The target is adenylosuccinate synthetase from Limosilactobacillus, possibly a single domain of it.

Target sequence: GHEYCTFTGRPRRVGWFDTVAMRHARRVSGLSVLSLNLLDVLTGLKTVKLCKAYKLDGKVIDYYPASLKELDRCEPVYEEMPGWDEDITGVKKFEDLPVNAQNYLKRVSELSETPLATVSVGADRIQTIIVKDPWEL

Starting nanobody, numbered sequentially along the chain: EVQLVESGGGLVQPGGSLRLSCAASGYTVSDSIGGWYRQAPGKGREFVAAINRTGRTYYADSVKGRFTISRDNSKNTVYLQMNSLRAEDTAVYYCAAMTDDDPDGQYWGQGTQVTVSS

Computed backbone of the complex, before any changes:
């Protein structure tokens, strides 16, 4: 498995989860499952975003550019989904998350083309949901 | 117009302290996720700390216990208190905001240099 933070990204690129980068990392690193960190950072937003593609020189692309100069010119193409206000830091099971959080995670996994194994819902390592069947999410 | 202006960087000896400020205009800091990132020369930008809309705070493992993020809504400013600084903390520190009501989705400051050197 490989851990990714919902708040991780390169400068001026993406603060939101970047599924283009995830598909690339899966291909080059042999990633078999996804571990998503810090989901509870998003609590309280009316909408939550994820990066589903890039726009490079006016053209939408779904691949990670080979050069750093091209990557620096990319702008994220976001998909928006409804957010949640519920405190999720005590949630132990995926099905007990707010419906909007469940839907966000399913979409992240779908667009990343990688099954979701764990979700961090708080700052403490014990605040982690283990997904019972990542392949059926 | 959204602007984020960092201040408080400088040169400090190992074990010292600095307080970074991120003064925001064009949006309200309590309505967004605030964050700090850093970038050392020749390296990618890495997450340091965040404070979400409900006031909950988050830290990279490398800074836990030494750095504290906070927010002063009356001054529309996000802070990073950095204690017990180490040479590996040397970087340009950027503040960031993630908002839900802007198609760009996020904003960055210009960066402030922190140098930890004997």
């Amino acid at each position: 498995g490989h851990e990714y933070c919902t708040f991780t990204g390169r400068p001026r690129r993406v603060g939101w989860f970047d599924t283009v980068a995830m598909r690339h990392a899966r291909r080059v690193s042999g990633l078999s499952v996804l571990s998503l960190n810090l989901l509870d950072v998003l609590t309280g937003l009316k909408t939550v975003k994820l990066c589903k593609a890039y726009k490079l020189d006016g053209k939408v692309i779904d691949y990670y550019p080979a050069s750093l100069k091209e990557l620096d010119r990319c702008e994220p193409v976001y998909e928006e989904m409804p957010g949640w206000d519920e405190d999720i830091t005590g949630v132990k099971k995926f099905e007990d998350l707010p419906v909007n959080a469940q839907n966000y995670l399913k979409r992240v996994s779908e667009l990343s083309e990688t099954p979701l194994a764990t979700v961090s819902v708080g700052a403490d390592r014990i605040q982690t949901i283990i997904v019972k069947d990542p392949w059926e999410l | 117009e959204v602007q984020l202006v960092e201040s408080g960087g400088g040169l400090v000896q190992p074990g010292g302290s600095l307080r970074l400020s991120c003064a925001a205009s064009g949006y309200t800091v309590s309505d967004s996720i605030g964050g700090w990132y850093r970038q050392a020369p020749g390296k990618g930008r890495e997450f340091v700390a965040a404070i979400n809309r409900t006031g909950r705070t988050y830290y990279a493992d490398s800074v836990k216990g030494r750095f504290t993020i906070s927010r002063d809504n009356s001054k529309n400013t996000v802070y990073l208190q950095m204690n017990s600084l180490r040479a590996e903390d040397t970087a340009v520190y950027y503040c960031a905001a993630m908002t839900d009501d802007d198609p760009d989705g996020q904003y960055w400051g210009q960066g402030t240099q922190v140098t930890v050197s004997s």

All structures and outcomes here reflect how a computational model sees the interface, and none is a laboratory measurement.

The first variant is R53->A in the binder's CDR2, where the arginine lies against target G44 and L45 and hydrogen-bonds to the G44 backbone. The swap is predicted to improve binding. Alanine keeps only the contact with G44, and binder D100 also loses touch with target L45. A long, flexible side chain may cost more beside this target loop than its hydrogen bond returns. R53->A is carried forward as the best design so far.

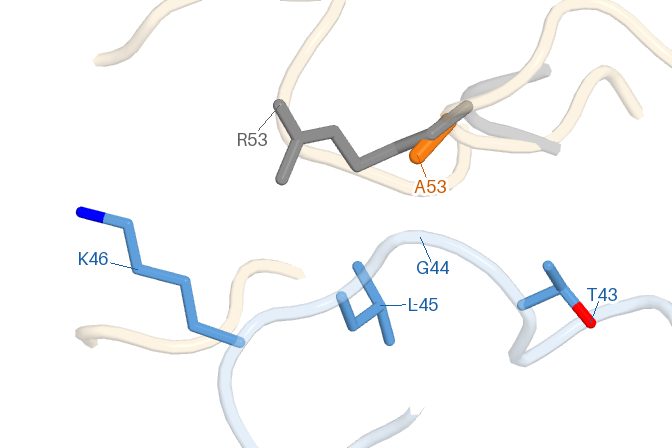
R53->A beside target T43, G44, L45 and K46, with the old side chain in gray, the new one in orange and target residues in blue. Only one of the repeated predictions is pictured each time, with dashes for its possible hydrogen bonds; the text follows the consensus of the predictions, so the two can differ.

N52->I/Y58->K changes two CDR2 residues that each touch target V41 and hydrogen-bond to the backbone of target D40. The tyrosine also bonds to the D40 side chain and rests against L38 and D40. Predicted affinity falls sharply, and the model cannot place the binder reliably. Isoleucine has no polar side-chain group and lysine has no ring, so either could undo this patch.

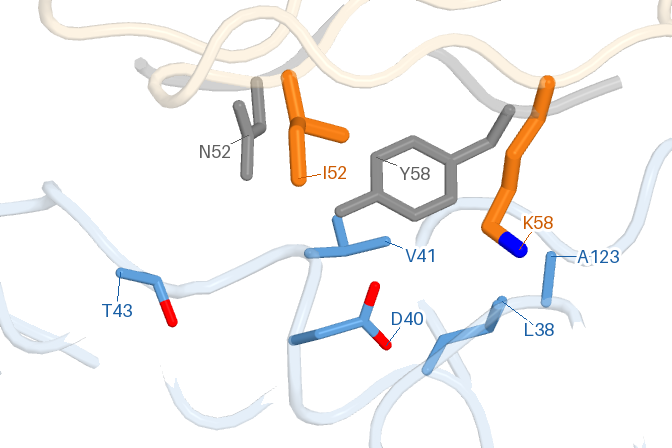
N52->I/Y58->K near target L38, D40, V41 and T43.

In CDR3, G105->N replaces a glycine whose backbone hydrogen-bonds to target W16. This variant comes out behind in the prediction. The asparagine makes no lasting contact with the target, perhaps because the loop reaches W16 through a backbone shape that glycine adopts more easily.

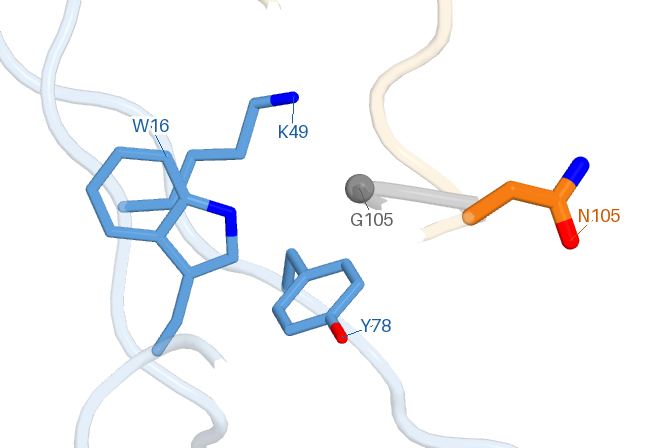
G105->N with target W16, K49 and Y78.

N52->H/M98->I alters the asparagine that meets target D40 and V41, along with a CDR3 methionine that lies against target F7, G15 and W16. The pair is predicted to impair binding severely, and no dependable bound arrangement emerges. Histidine may be too bulky for the asparagine's place, or isoleucine may branch too near the backbone, but the effects cannot be separated.

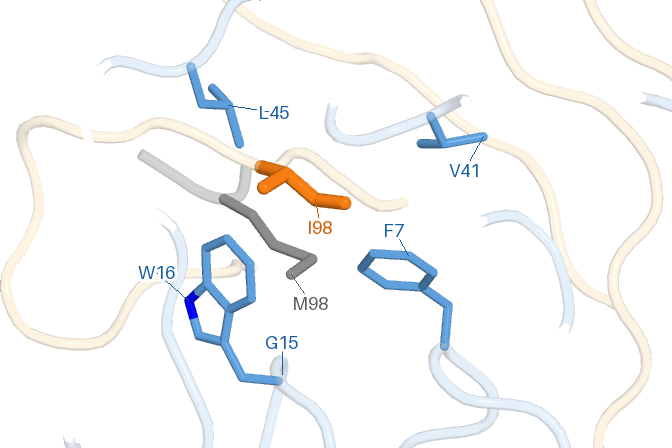
The M98->I swap among target F7, G15 and W16.

T54->I/Q106->D combines a CDR2 position touching target T43 with a CDR3 position that touches target V14 and hydrogen-bonds to the G15 backbone. Together they are predicted to be harmless, with no clear gain. Both keep their packing partners, but the shorter aspartate loses the hydrogen bond. Elsewhere, binder A96 meets target V14, binder W108 meets target R13, and the backbone of binder D102 bonds to target K49. These changes may offset one another, and neither swap is kept.

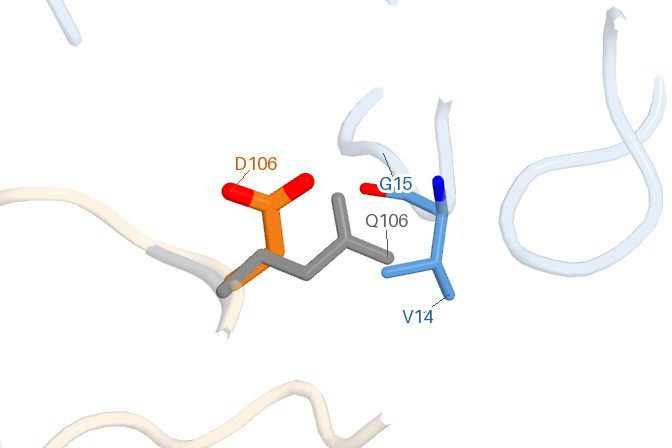
The Q106->D swap next to target V14 and G15.

Y58->N, made alone, removes the CDR2 ring that covers target L38, D40 and V41, together with its hydrogen bonds to D40. It is expected to hurt badly, and the binder's placement becomes uncertain. Asparagine can form hydrogen bonds, but it probably lacks the reach and the broad nonpolar face that tyrosine offers here.

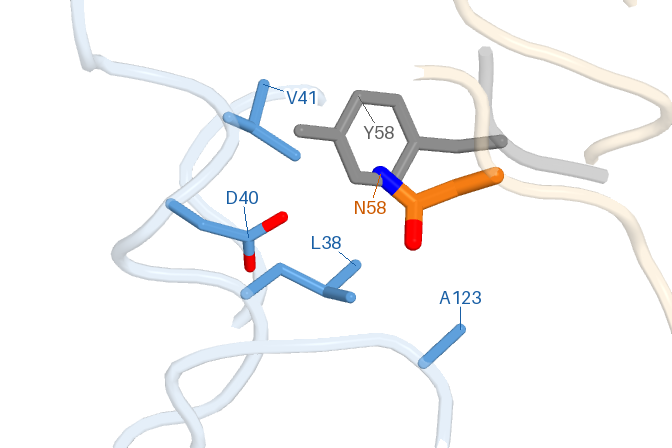
Y58->N facing target L38, D40 and V41.

Y58->R puts a long, positively charged side chain in place of the same tyrosine, over target L38, D40 and V41. The variant comes out far behind in the prediction, with no trustworthy model of the complex. Arginine could in principle pair with D40, so the result suggests that opposite charge is no substitute for the ring's fit.

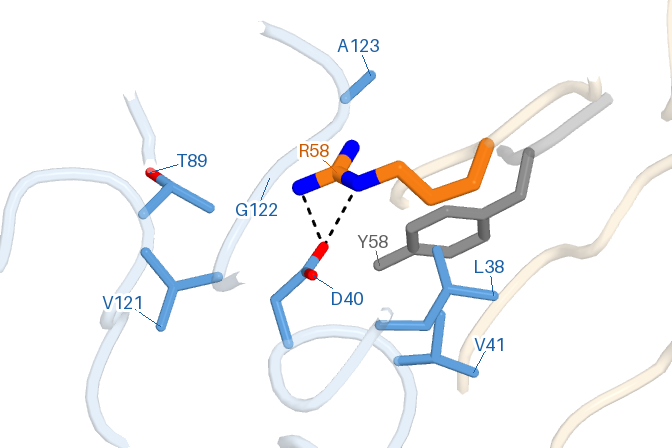
Y58->R near target L38, D40, V41 and T89.

In CDR1, I33->M changes a residue nestled against target V41 and L45. Predicted affinity drops steeply. Methionine still touches V41 and reaches F7, but it leaves L45. Both side chains are hydrophobic, so shape is the likely issue, with compact, branched isoleucine filling this spot better than a flexible chain.

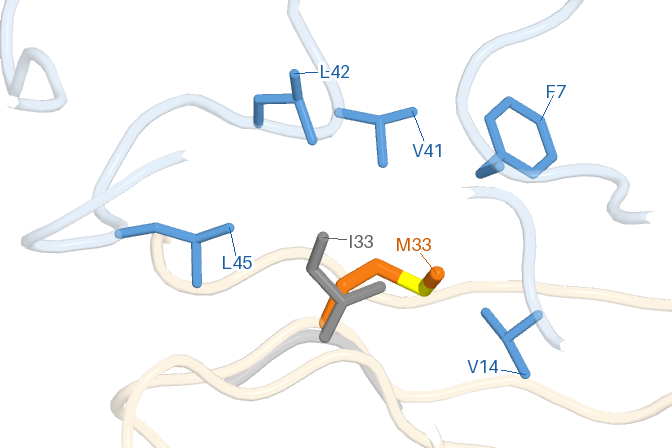
I33->M among target F7, V41, L42 and L45.

T99->S trims a methyl group from a CDR3 residue that only grazes target W16 and K49. Predicted binding is essentially unchanged. Serine keeps a faint contact with K49, which suggests that the methyl adds little to the interface. The best design so far retains threonine.

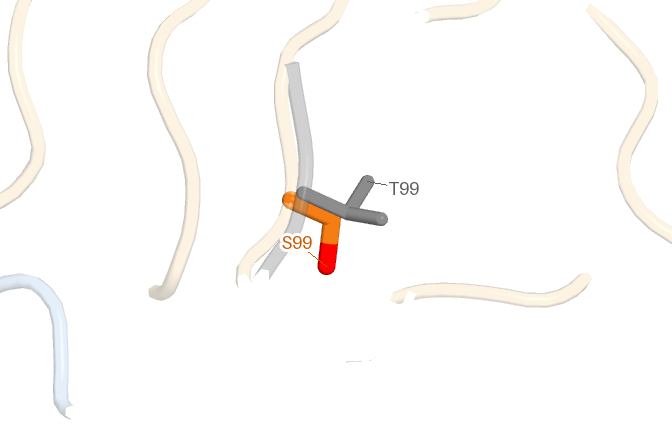
T99->S, with no target residue near enough to be drawn.

A53->H enlarges the CDR2 alanine that sits against target G44. The swap is predicted to be very harmful. Histidine still touches G44, and binder D100 regains target L45, but binder Y58 loses its hydrogen bond to the target D40 backbone. A rigid ring here may nudge CDR2 out of place, in keeping with the earlier preference for alanine over arginine.

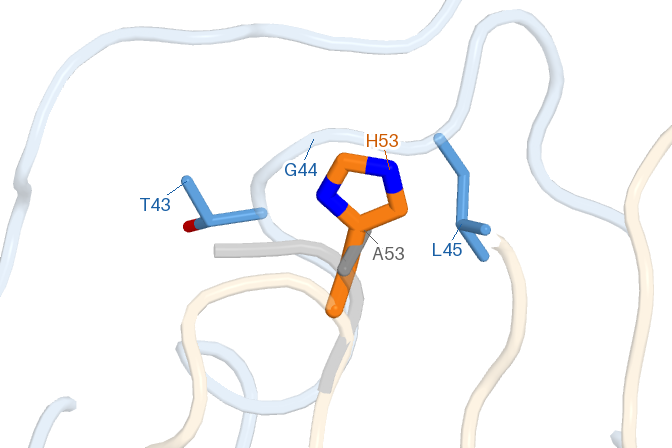
A53->H beside target T43, G44 and L45.

N52->R/D102->I replaces the asparagine that bonds to the target D40 backbone and touches V41, plus a CDR3 aspartate that brushes target K49. Predicted affinity falls a long way, and the model finds no convincing way to seat the binder. Arginine may be too long for the asparagine's site, although losing a negative charge near K49 could also matter.

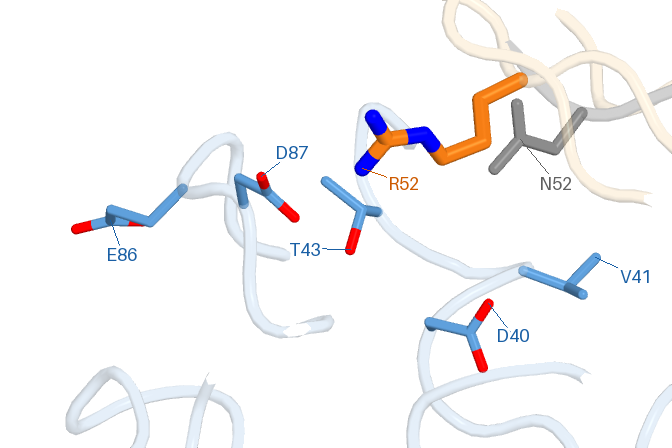
The N52->R swap near target D40, V41, T43 and D87.

Y58->M/M98->Y exchanges residue types between two binder sites, the tyrosine over target L38, D40 and V41 and the methionine against target F7, G15 and W16. This is expected to hurt greatly, and the bound position is again unresolved. Methionine cannot reproduce the tyrosine's hydrogen bonds, which may be explanation enough, but a ring at position 98 could also crowd the target's aromatic residues.

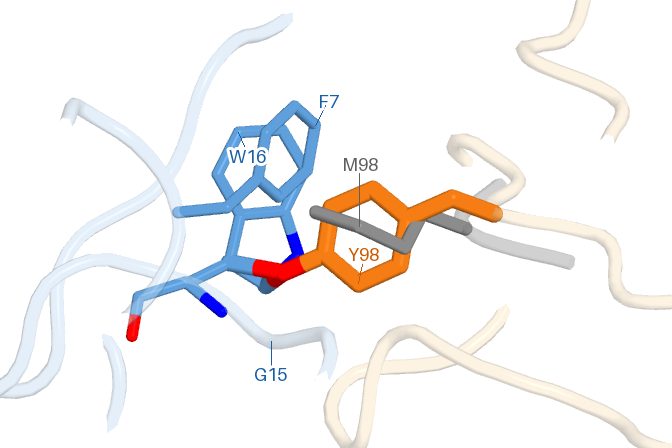
The M98->Y swap with target F7, G15 and W16.

T54->I/M98->L changes the threonine touching target T43 and the methionine touching target F7, G15 and W16. The variant comes out ahead in the prediction. Both new residues keep those partners while the surrounding contacts adjust. Binder Y37, in the framework, gains a hydrogen bond to the target G9 backbone and trades target V14 for P11, and binder Y58 adds a bond to the target V41 backbone. Binder F47 leaves target F7, and binder G105 loses its bond to target W16, so that bond appears dispensable.

Leucine, less flexible than methionine, may seat CDR3 more snugly, and isoleucine offers T43 more nonpolar surface. Neither swap is tested alone, so the credit belongs to the pair. Both join R53->A in the best design so far.

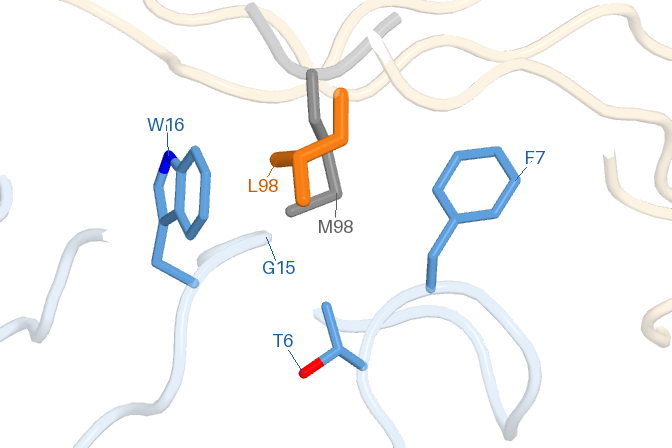
The M98->L swap against target T6, F7, G15 and W16.

D31->W/L98->V enlarges a CDR1 residue that skims target L45 and K46, and shortens the leucine against target F7, G15 and W16. The combination is predicted to impair binding strongly. Tryptophan makes only glancing contact with target G44 and L45, and valine no longer reaches G15. Binder Y37 loses target G9 and P11, and binder Y58 loses its bond to target V41, although binder D100 and D102 gain contacts with target K46 and K49, respectively. Valine may underfill its site, but the tryptophan could share the blame.

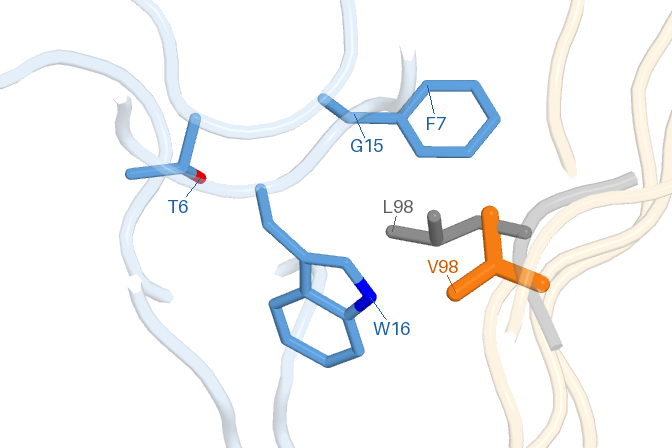
The L98->V swap with target T6, F7, G15 and W16.

D104->E lengthens a CDR3 residue whose backbone hydrogen-bonds to target Y78. Predicted affinity holds about level. Glutamate keeps both the charge and the backbone bond, which plausibly explains why the extra length matters little. The swap is not carried forward.

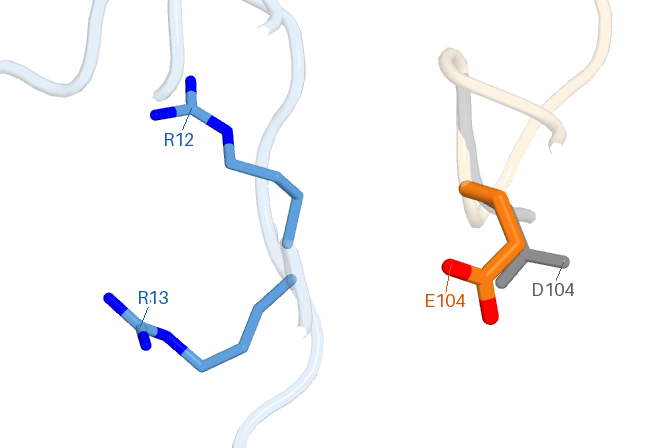
D104->E near target R12 and R13.

Y58->W/D100->E involves the tyrosine that covers target L38, D40 and V41 and hydrogen-bonds to the latter two, and a CDR3 aspartate whose backbone bonds to target K49. The pair is predicted to be harmful. Tryptophan preserves the packing but none of the hydrogen bonds. Glutamate keeps the K49 bond, touches target K46, and adds bonds to the K46 and T47 backbones and the T47 side chain. A likely reading is that an aromatic ring keeps the binder seated, while the new CDR3 bonds do not make up for those tyrosine supplied.

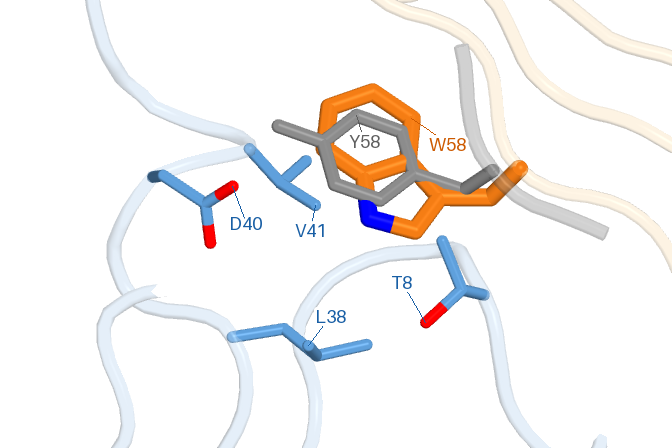
The Y58->W swap over target T8, L38, D40 and V41.

A53->G/A97->K removes the CDR2 methyl group against target G44 and adds a long, charged side chain at a CDR3 position in slight contact with target F7. Predicted affinity falls heavily, and the binder shifts on the target. Glycine forms a backbone-to-backbone hydrogen bond with target T43, while lysine finds no steady partner. Binder D101 gains a salt bridge to target K49, but binder A96 leaves target F7 and binder L98 leaves target G15 and W16. Lysine may disrupt the hydrophobic base of CDR3, or glycine may loosen CDR2.

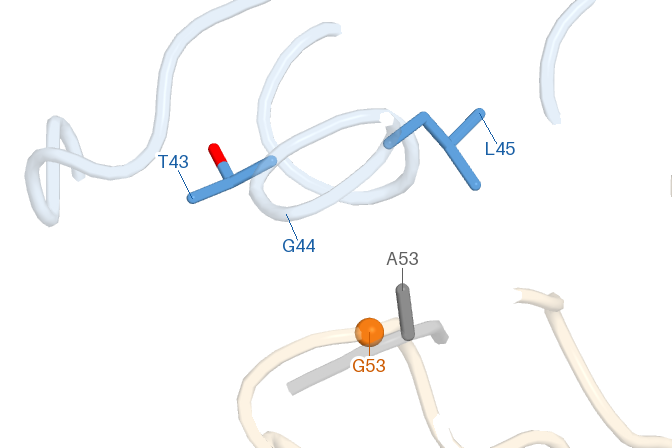
The A53->G swap beside target T43, G44 and L45.

The best design overall carries R53->A/T54->I/M98->L. It comes out far ahead of the starting nanobody in the prediction, and its interface is modelled with confidence.

Final sequence: EVQLVESGGGLVQPGGSLRLSCAASGYTVSDSIGGWYRQAPGKGREFVAAINAIGRTYYADSVKGRFTISRDNSKNTVYLQMNSLRAEDTAVYYCAALTDDDPDGQYWGQGTQVTVSS

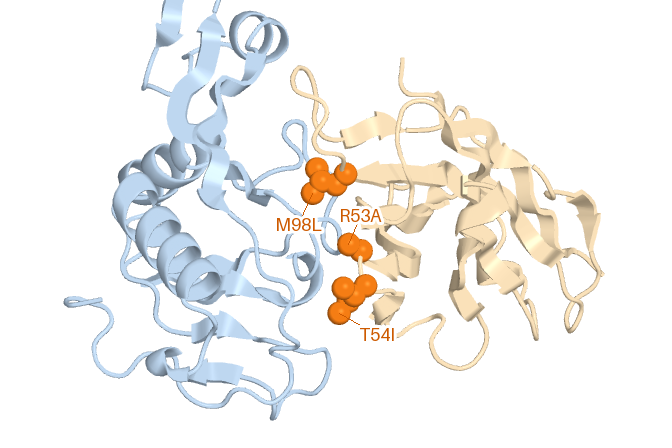
The whole final complex, with the target in pale blue, the binder in pale orange and the side chains that differ from the start as orange spheres.

For this target, the predictions favor closely fitted nonpolar side chains supported by hydrogen bonds to the target backbone. The clearest preference is for tyrosine at binder position 58, covering target L38, D40 and V41 and bonding to the latter two. Binder N52 beside it also appears worth keeping, although it is only ever changed together with another residue. Isoleucine suits binder position 33, against target F7, V41 and L45, and a small alanine suits position 53, against target G44. Leucine at 98, facing target F7, G15 and W16, is favored in combination with isoleucine at 54, facing target T43.

Around this core, the modelled complex has binder Y37 bonded to the target F7 and G9 backbones, and salt bridges from binder R56 to target D87 and from binder D102 to target K49. Conservative swaps at binder positions 99 and 104 are tolerated. The predictions argue against replacing Y58, even with a residue whose charge complements target D40, and against bulk at 53, methionine at 33 or asparagine at 105. Isoleucine, valine or tyrosine at 98 and lysine at 97 also call for caution, though the evidence against them comes only from paired swaps.